# A nanobody against an Acidiplasma DUF2175 protein

The nanobody covers a mixed surface on the DUF2175 domain-containing protein from Acidiplasma: the N-terminus, a hydrophobic patch where a strand meets a helix, and a helical face rich in charged side chains. All structures and binding outcomes described here are computed predictions, with no experimental measurement behind them.

Target sequence: MEYNCYLCNKTIKTGEKFTFTKEGSVHLDCFISNKRKSLDEGRLEYLRTLSLILDYELTYLIQLLSLRTDDKESQELVRKRITAIEKESGETTNLIYNL

Starting binder sequence: EVQVVESGGGLVQPGGSLRLSCAASGFDESFSYYTIGWYRQAPGNQHERVAIIDPNGRTYYPDSVKGRFTISRDNAKNTGYLQMNSLKSEDTAVYYCATAESLYAPDGEYYWGQGTQVTVSS

Structure prediction before any mutation:
Amino acid sequence: MEYNCYLCNKTIKTGEKFTFTKEGSVHLDCFISNKRKSLDEGRLEYLRTLSLILDYELTYLIQLLSLRTDDKESQELVRKRITAIEKESGETTNLIYNL
Amino acid sequence: EVQVVESGGGLVQPGGSLRLSCAASGFDESFSYYTIGWYRQAPGNQHERVAIIDPNGRTYYPDSVKGRFTISRDNAKNTGYLQMNSLKSEDTAVYYCATAESLYAPDGEYYWGQGTQVTVSS
């Protein structure tokens, strides 16, 4: 299954950073660039901070999804951490979206 | 092995409503960790994603169904739901439920059901 970025209309490829808003899937870079265009200069540092946090959260999420283990206890921990970081990245995404 | 079974499809008039169910089983761990998606395929078309709900309850819809379709989940019953309102003839398709470990794993392992037919016709 392929996701398309709702801003650039290109396919989101494996390994590319992306997030979800109520408008659909979107490349991280497209999402930030688009928000920057409409944002007051006084809010730009806040956007920069949120974008770095989201970048780190998505990077961590990608690493967790790549983690392989045969141990059931470890598998459960990894899935709990995936769920937790998905929540955090969603909250960060919403903060950016509503700027 | 994780398995999903769709139900609730049928024939309905334009403007009508249907509620689809996705019964999931075979998890080694809680269903609450899984993302649930609904997809549809009309003859001659590729699959279209129509709703997703992640483990945190966040939902995503394409413009074609936004405001008309609502996805929900009942983790205690290992079941996802798709409420379809204001149905149109272009909603006619086979509807598939799918589950995955994460919304962020588009190439990841998805567990698909066999599909349920929805037909919107007068």

Residues are numbered sequentially along each chain, without an antibody numbering scheme. The binder's CDR1 loop lies against the charged helix near target R79 and K80, CDR2 reaches from that helix to target F20, and CDR3 covers the hydrophobic patch. Each mutant is made from the running best, initially the starting binder, and compared with it.

## The strand edge

Y60F removes the hydroxyl from a CDR2 tyrosine that rests on target F20. At first look, the mutation seems to help predicted binding. Phenylalanine keeps the packing, suggesting that the ring is what this spot needs. Elsewhere, the backbone of binder L103 gains a hydrogen bond to target E86, while binder K66 loses one to the backbone of target K22. Y60F is carried forward.

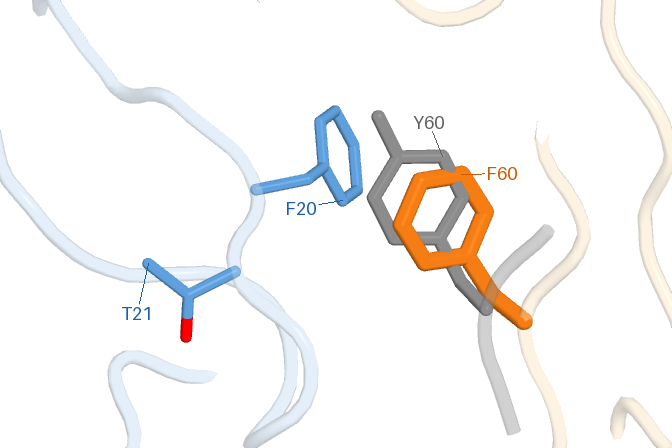
Y60F beside target F20 and T21, with the old side chain gray, the new one orange and target residues blue. The close-ups each come from a single predicted structure, whose polar contacts are dashed; the text counts only contacts that most of the models share.

## The charged helix and the N-terminus

E101Y replaces a CDR3 glutamate that packs against target L65 and forms a salt bridge with R79. It appears detrimental to modelled binding. The tyrosine lies against R79 but cannot pair with its charge, which probably explains the loss. Binder Y33 also loses contact with target E76.

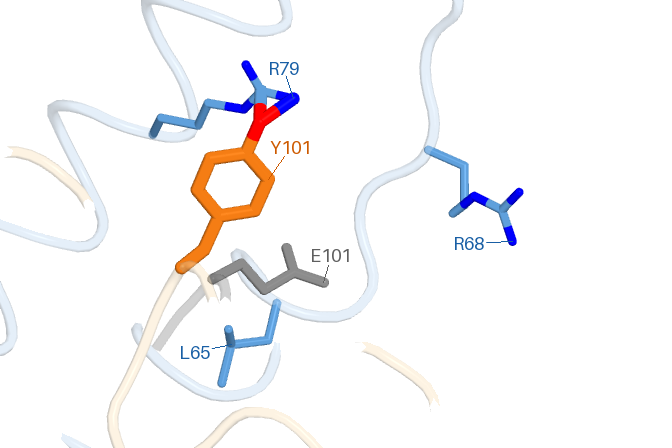
E101Y near target L65, R68 and R79.

Y33N shortens a CDR1 residue that hydrogen-bonds to target E76 and lies across E76, R79 and K80. With this mutation, binding is expected to decrease relative to the running best. Asparagine only grazes target T83. Charged side chains have hydrocarbon stems that can support a ring, and a small amide is probably unable to cover them.

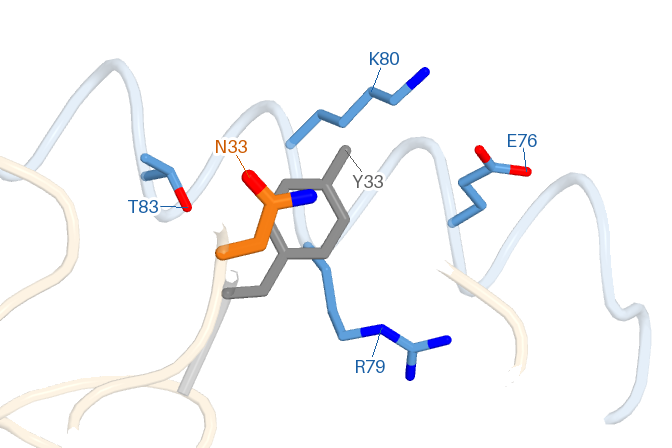
Y33N with target E76, R79, K80 and T83.

D107G removes a CDR3 side chain that rests on target M1. Predicted binding under D107G is severely impaired. Glycine scarcely reaches M1, binder P106 settles against target Y3 and F18, and binder E109 loses its salt bridge to target R68. The added flexibility may let the loop rearrange unfavorably.

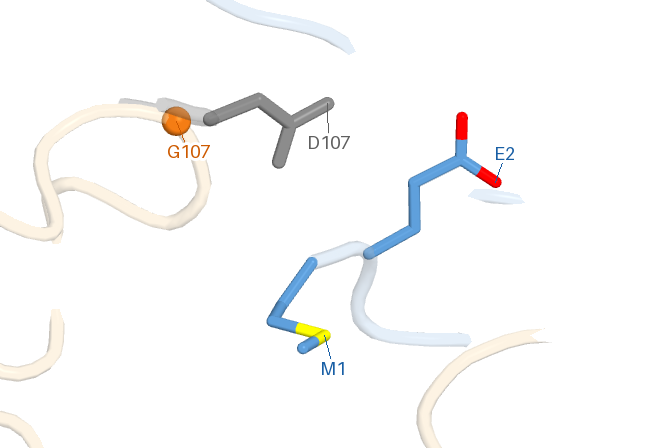
D107G beside target M1 and E2.

E101D shortens the glutamate that touches target L65 and pairs with R79, keeping its charge. On a quick reading, it seems to hurt computed binding. The salt bridge survives, but the L65 packing goes, as does the pairing of binder E109 with target R68. Taken with E101Y, this suggests that the position needs both charge and reach.

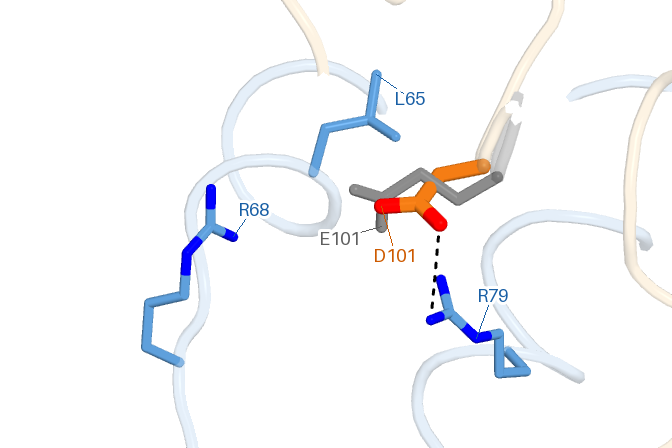
E101D near target L65, R68 and R79.

Y33D puts an acid in place of the ring spanning target E76, R79 and K80. It appears harmful to predicted binding. Aspartate touches R79 and forms a salt bridge with K80, but gives up E76, and binder N56 loses its hydrogen bond to the backbone of target T83. The new charge pair apparently cannot replace the ring.

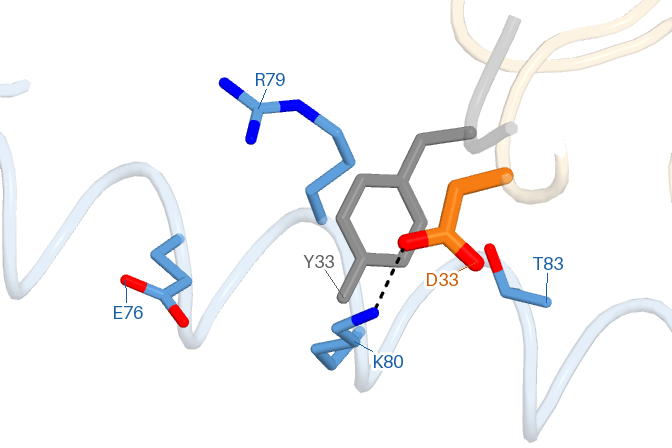
Y33D with target E76, R79, K80 and T83.

E29S replaces a CDR1 glutamate that only brushes target Q75, E76 and R79 in the running best. Once serine is in place, binding is expected to increase. Serine also makes little contact, but binder P55 now packs against target T83, and binder E101 against R79. Removing a negative charge near target E76 may ease repulsion. The running best becomes Y60F+E29S.

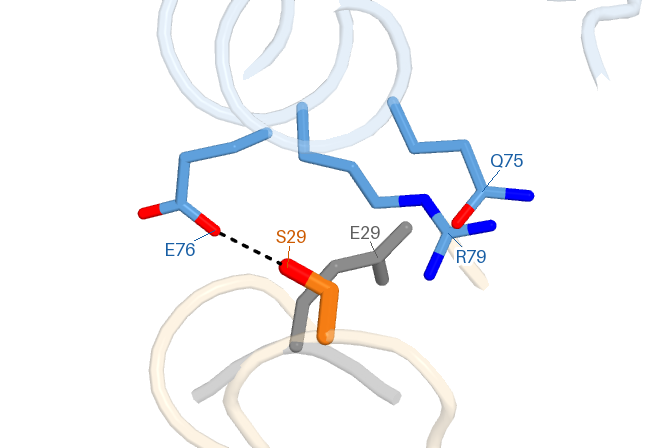
E29S near target Q75, E76 and R79.

## CDR3 and the hydrophobic patch

D28N+L103I alters a CDR1 aspartate that skims target Q75 and a CDR3 leucine that rests on target F20, its backbone hydrogen-bonded to Y3 and E86. Modelled binding under this pair is essentially preserved. Binder N28 remains peripheral, while I103 keeps the F20 and Y3 contacts without the E86 bond. Both mutations are conservative, which may explain the tolerance. Neither is carried forward.

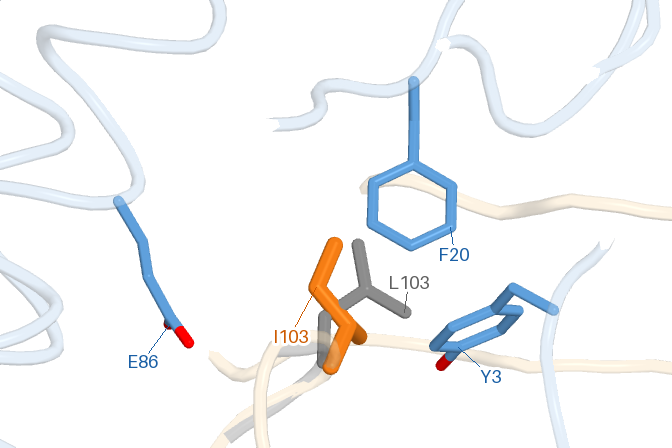
L103I, from the double mutant, with target Y3, F20 and E86.

D107L replaces an aspartate that now packs against target M1 and hydrogen-bonds to the backbone of M1 and E2. At a glance, it seems to hurt predicted binding. Leucine retains the packing, but its side chain cannot form those bonds. As with glycine, the loop may be less well held in place.

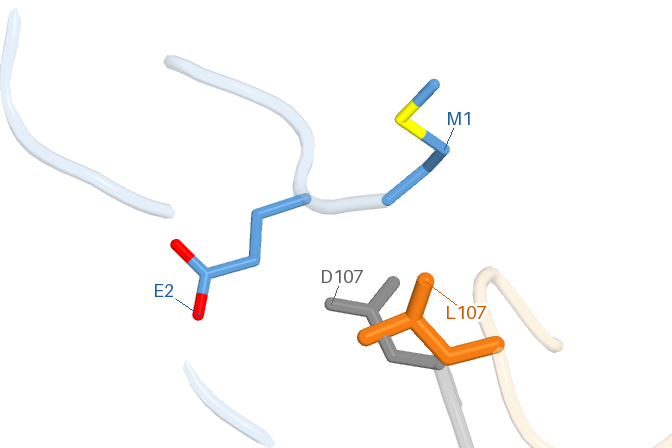
D107L beside target M1 and E2.

L103I alone moves the branch point of the side chain resting on target F20. It appears inconsequential for computed binding. The packing and the backbone bonds to target Y3 and E86 persist, so either isomer seems to fit. The running best keeps leucine.

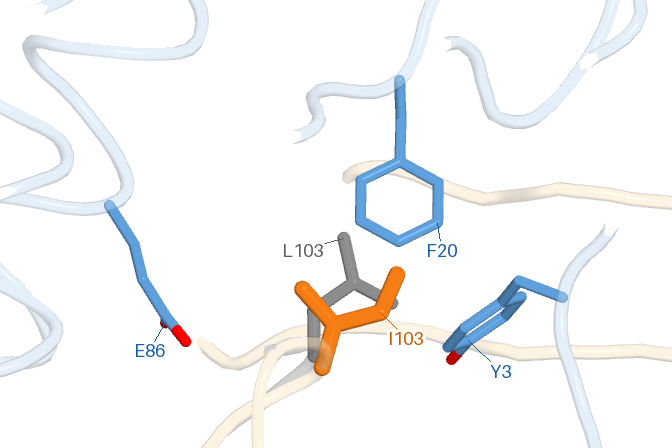
L103I with target Y3, F20 and E86.

A105S adds a hydroxyl to a CDR3 alanine in slight contact with target L65. For this mutant, binding is expected to fall below that of the running best. Serine is similarly marginal, but binder L103 loses its bond to target E86, and binder D107 trades target M1 for T14. A polar group near the hydrophobic patch may shift the loop.

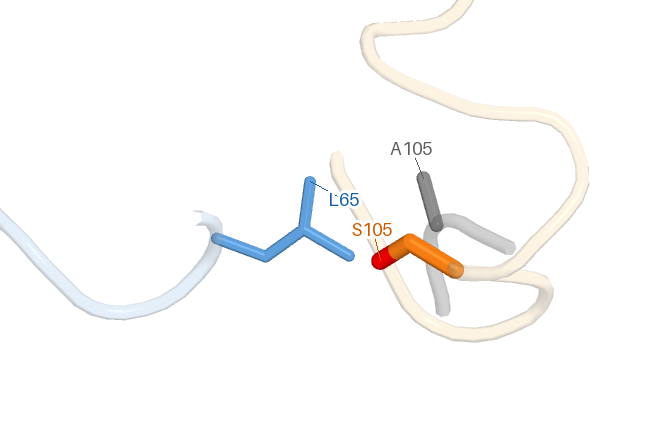
A105S beside target L65.

Y104E replaces a CDR3 tyrosine nestled among target F18, T19, F20, L58, L61 and E86. Predicted binding under Y104E is greatly impaired. The mutant cannot be placed reliably on the target, so its contacts are unknown. The likely cost is losing a large ring while introducing a charge among hydrophobic residues and beside another acid.

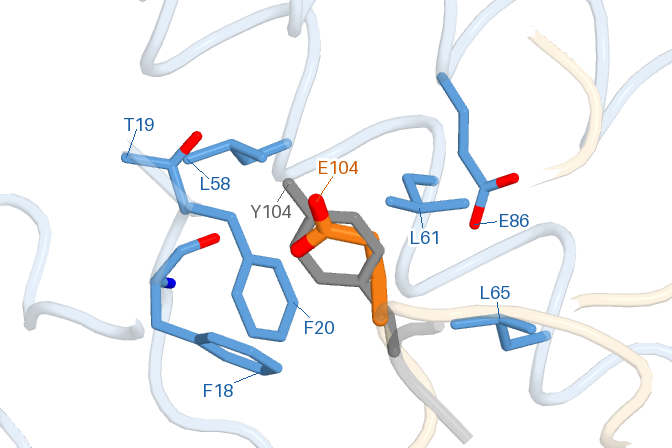
Y104E with target F18, T19, F20, L58, L61, L65 and E86.

## Across the helix face and the strand

Y33D is now made in the background containing E29S, where the tyrosine covers target T83 as well as E76, R79 and K80. It appears strongly detrimental to modelled binding. Aspartate touches R79 and hydrogen-bonds to T83, but forms no salt bridge with K80 this time, which may explain the larger penalty.

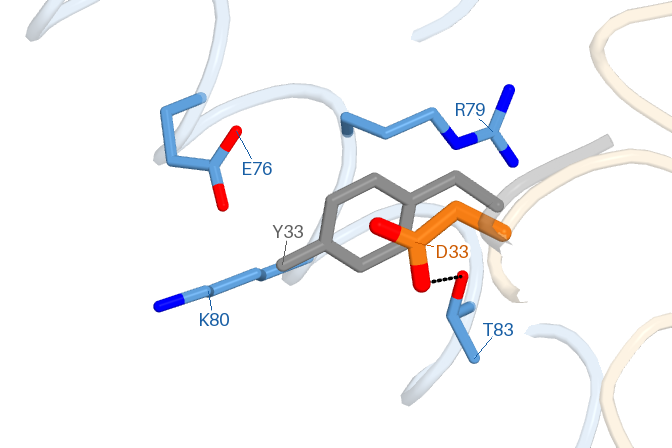
Y33D with target E76, R79, K80 and T83.

L103W+E109W replaces both the leucine on target F20 and the CDR3 glutamate paired with target R68. With both tryptophans present, binding is expected to decrease. Binder W103 spreads over target F18, T19, F20 and E86, while binder Y104 loses T19 and F20, and W109 finds no stable partner. Crowding of Y104 or loss of the salt bridge could be responsible, and this mutant cannot separate them.

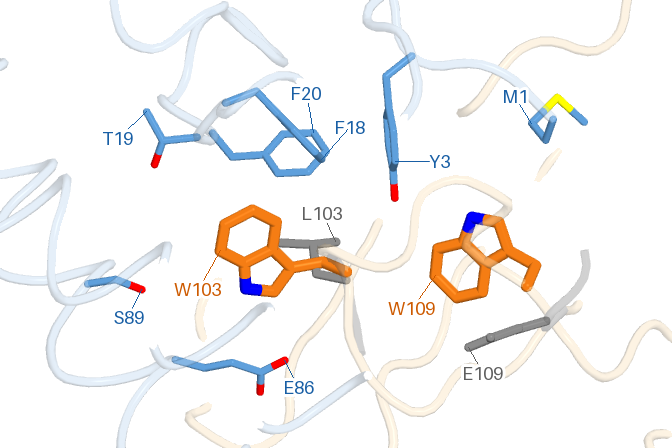
L103W+E109W with target M1, Y3, F18, T19, F20, E86 and S89.

Y33R exchanges the ring on target E76, R79, K80 and T83 for a long, basic side chain. Computed binding under Y33R is impaired. Arginine forms a salt bridge with E76 and still lies along R79 and K80. Its flexibility and those positive neighbors may make it a poorer fit than a neutral ring.

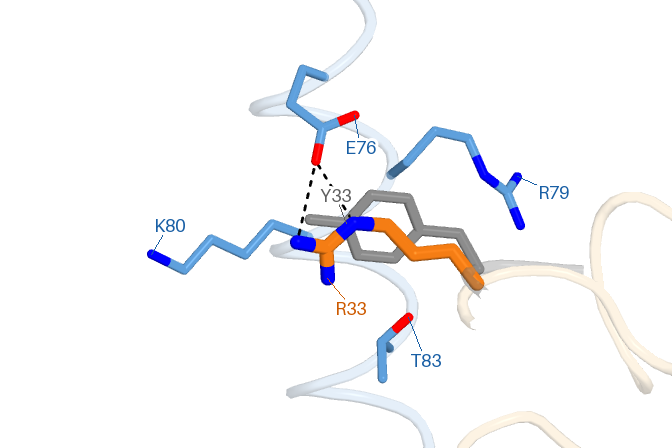
Y33R with target E76, R79, K80 and T83.

Y33S keeps a hydroxyl but removes the ring from the same stretch of target helix. On a quick pass, it seems to hurt predicted binding badly. Serine hardly reaches target R79 and T83, and the E76 bond is gone. The ring probably supplies both the packing and the reach that the hydroxyl needs.

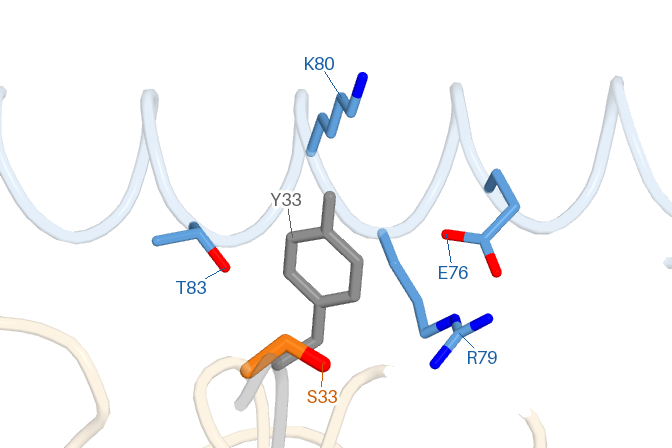
Y33S with target E76, R79, K80 and T83.

## CDR2 and the N-terminal rim

P55A+D107P replaces a CDR2 proline resting on target T83 and the CDR3 aspartate bonded to the backbone of target M1 and E2. The pair appears beneficial to modelled binding. Alanine keeps the T83 contact, the new proline packs against M1 and E2, and binder Y110 gains a hydrogen bond to target Y3. Proline's rigidity may steady CDR3 as glycine and leucine could not, although neither mutation is tested alone. Both join the running best.

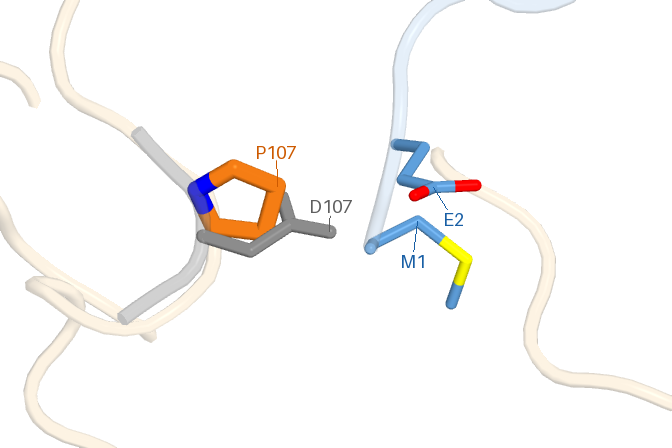
D107P, from the double mutant, beside target M1 and E2.

D54S removes a CDR2 negative charge lying close to the acidic target E86. With serine there, binding is expected to stay about level with the running best. Serine makes only faint contact with E86, and binder A55 loses its packing against target T83, perhaps offsetting any relief from repulsion. D54 is retained.

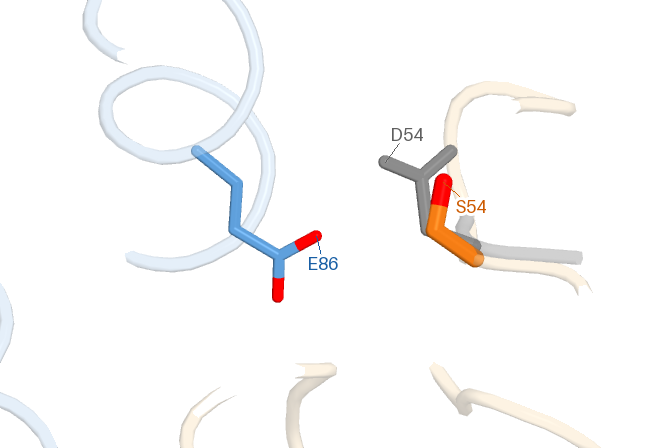
D54S beside target E86.

## The whole interface

The best design overall is E29S+P55A+Y60F+D107P. It is predicted to bind far better than the starting nanobody, and its interface is modelled with confidence.

Final binder sequence: EVQVVESGGGLVQPGGSLRLSCAASGFDSSFSYYTIGWYRQAPGNQHERVAIIDANGRTFYPDSVKGRFTISRDNAKNTGYLQMNSLKSEDTAVYYCATAESLYAPPGEYYWGQGTQVTVSS

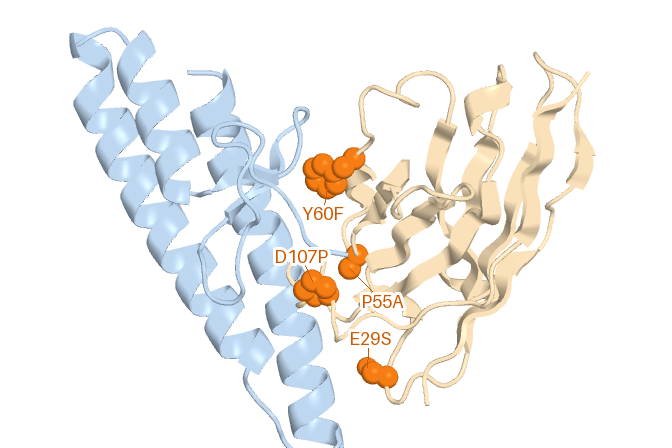
The final complex, with the target pale blue, the binder pale orange and the side chains of E29S+P55A+Y60F+D107P as orange spheres.

The predictions favor an interface carried by two binder tyrosines. Y104 fills the hydrophobic patch around target F18, F20, L58 and L61, while Y33 lies across the charged helix and hydrogen-bonds to target E76. Binder position 101 does best with glutamate, which pairs with target R79, and binder E109 supplies a salt bridge to target R68, though its contribution is not isolated.

Around these anchors, the predictions favor phenylalanine at binder position 60 and leucine or isoleucine at 103, both against target F20. They also prefer serine to glutamate at 29, alanine to serine at 105, and proline at 107 together with alanine at 55. They argue against small or charged replacements for Y33, an acid at 104, aspartate or tyrosine at 101, glycine or leucine at 107, and paired tryptophans at 103 and 109. On this target's charged helix, a new salt bridge is not predicted to repay the loss of a well-placed aromatic ring.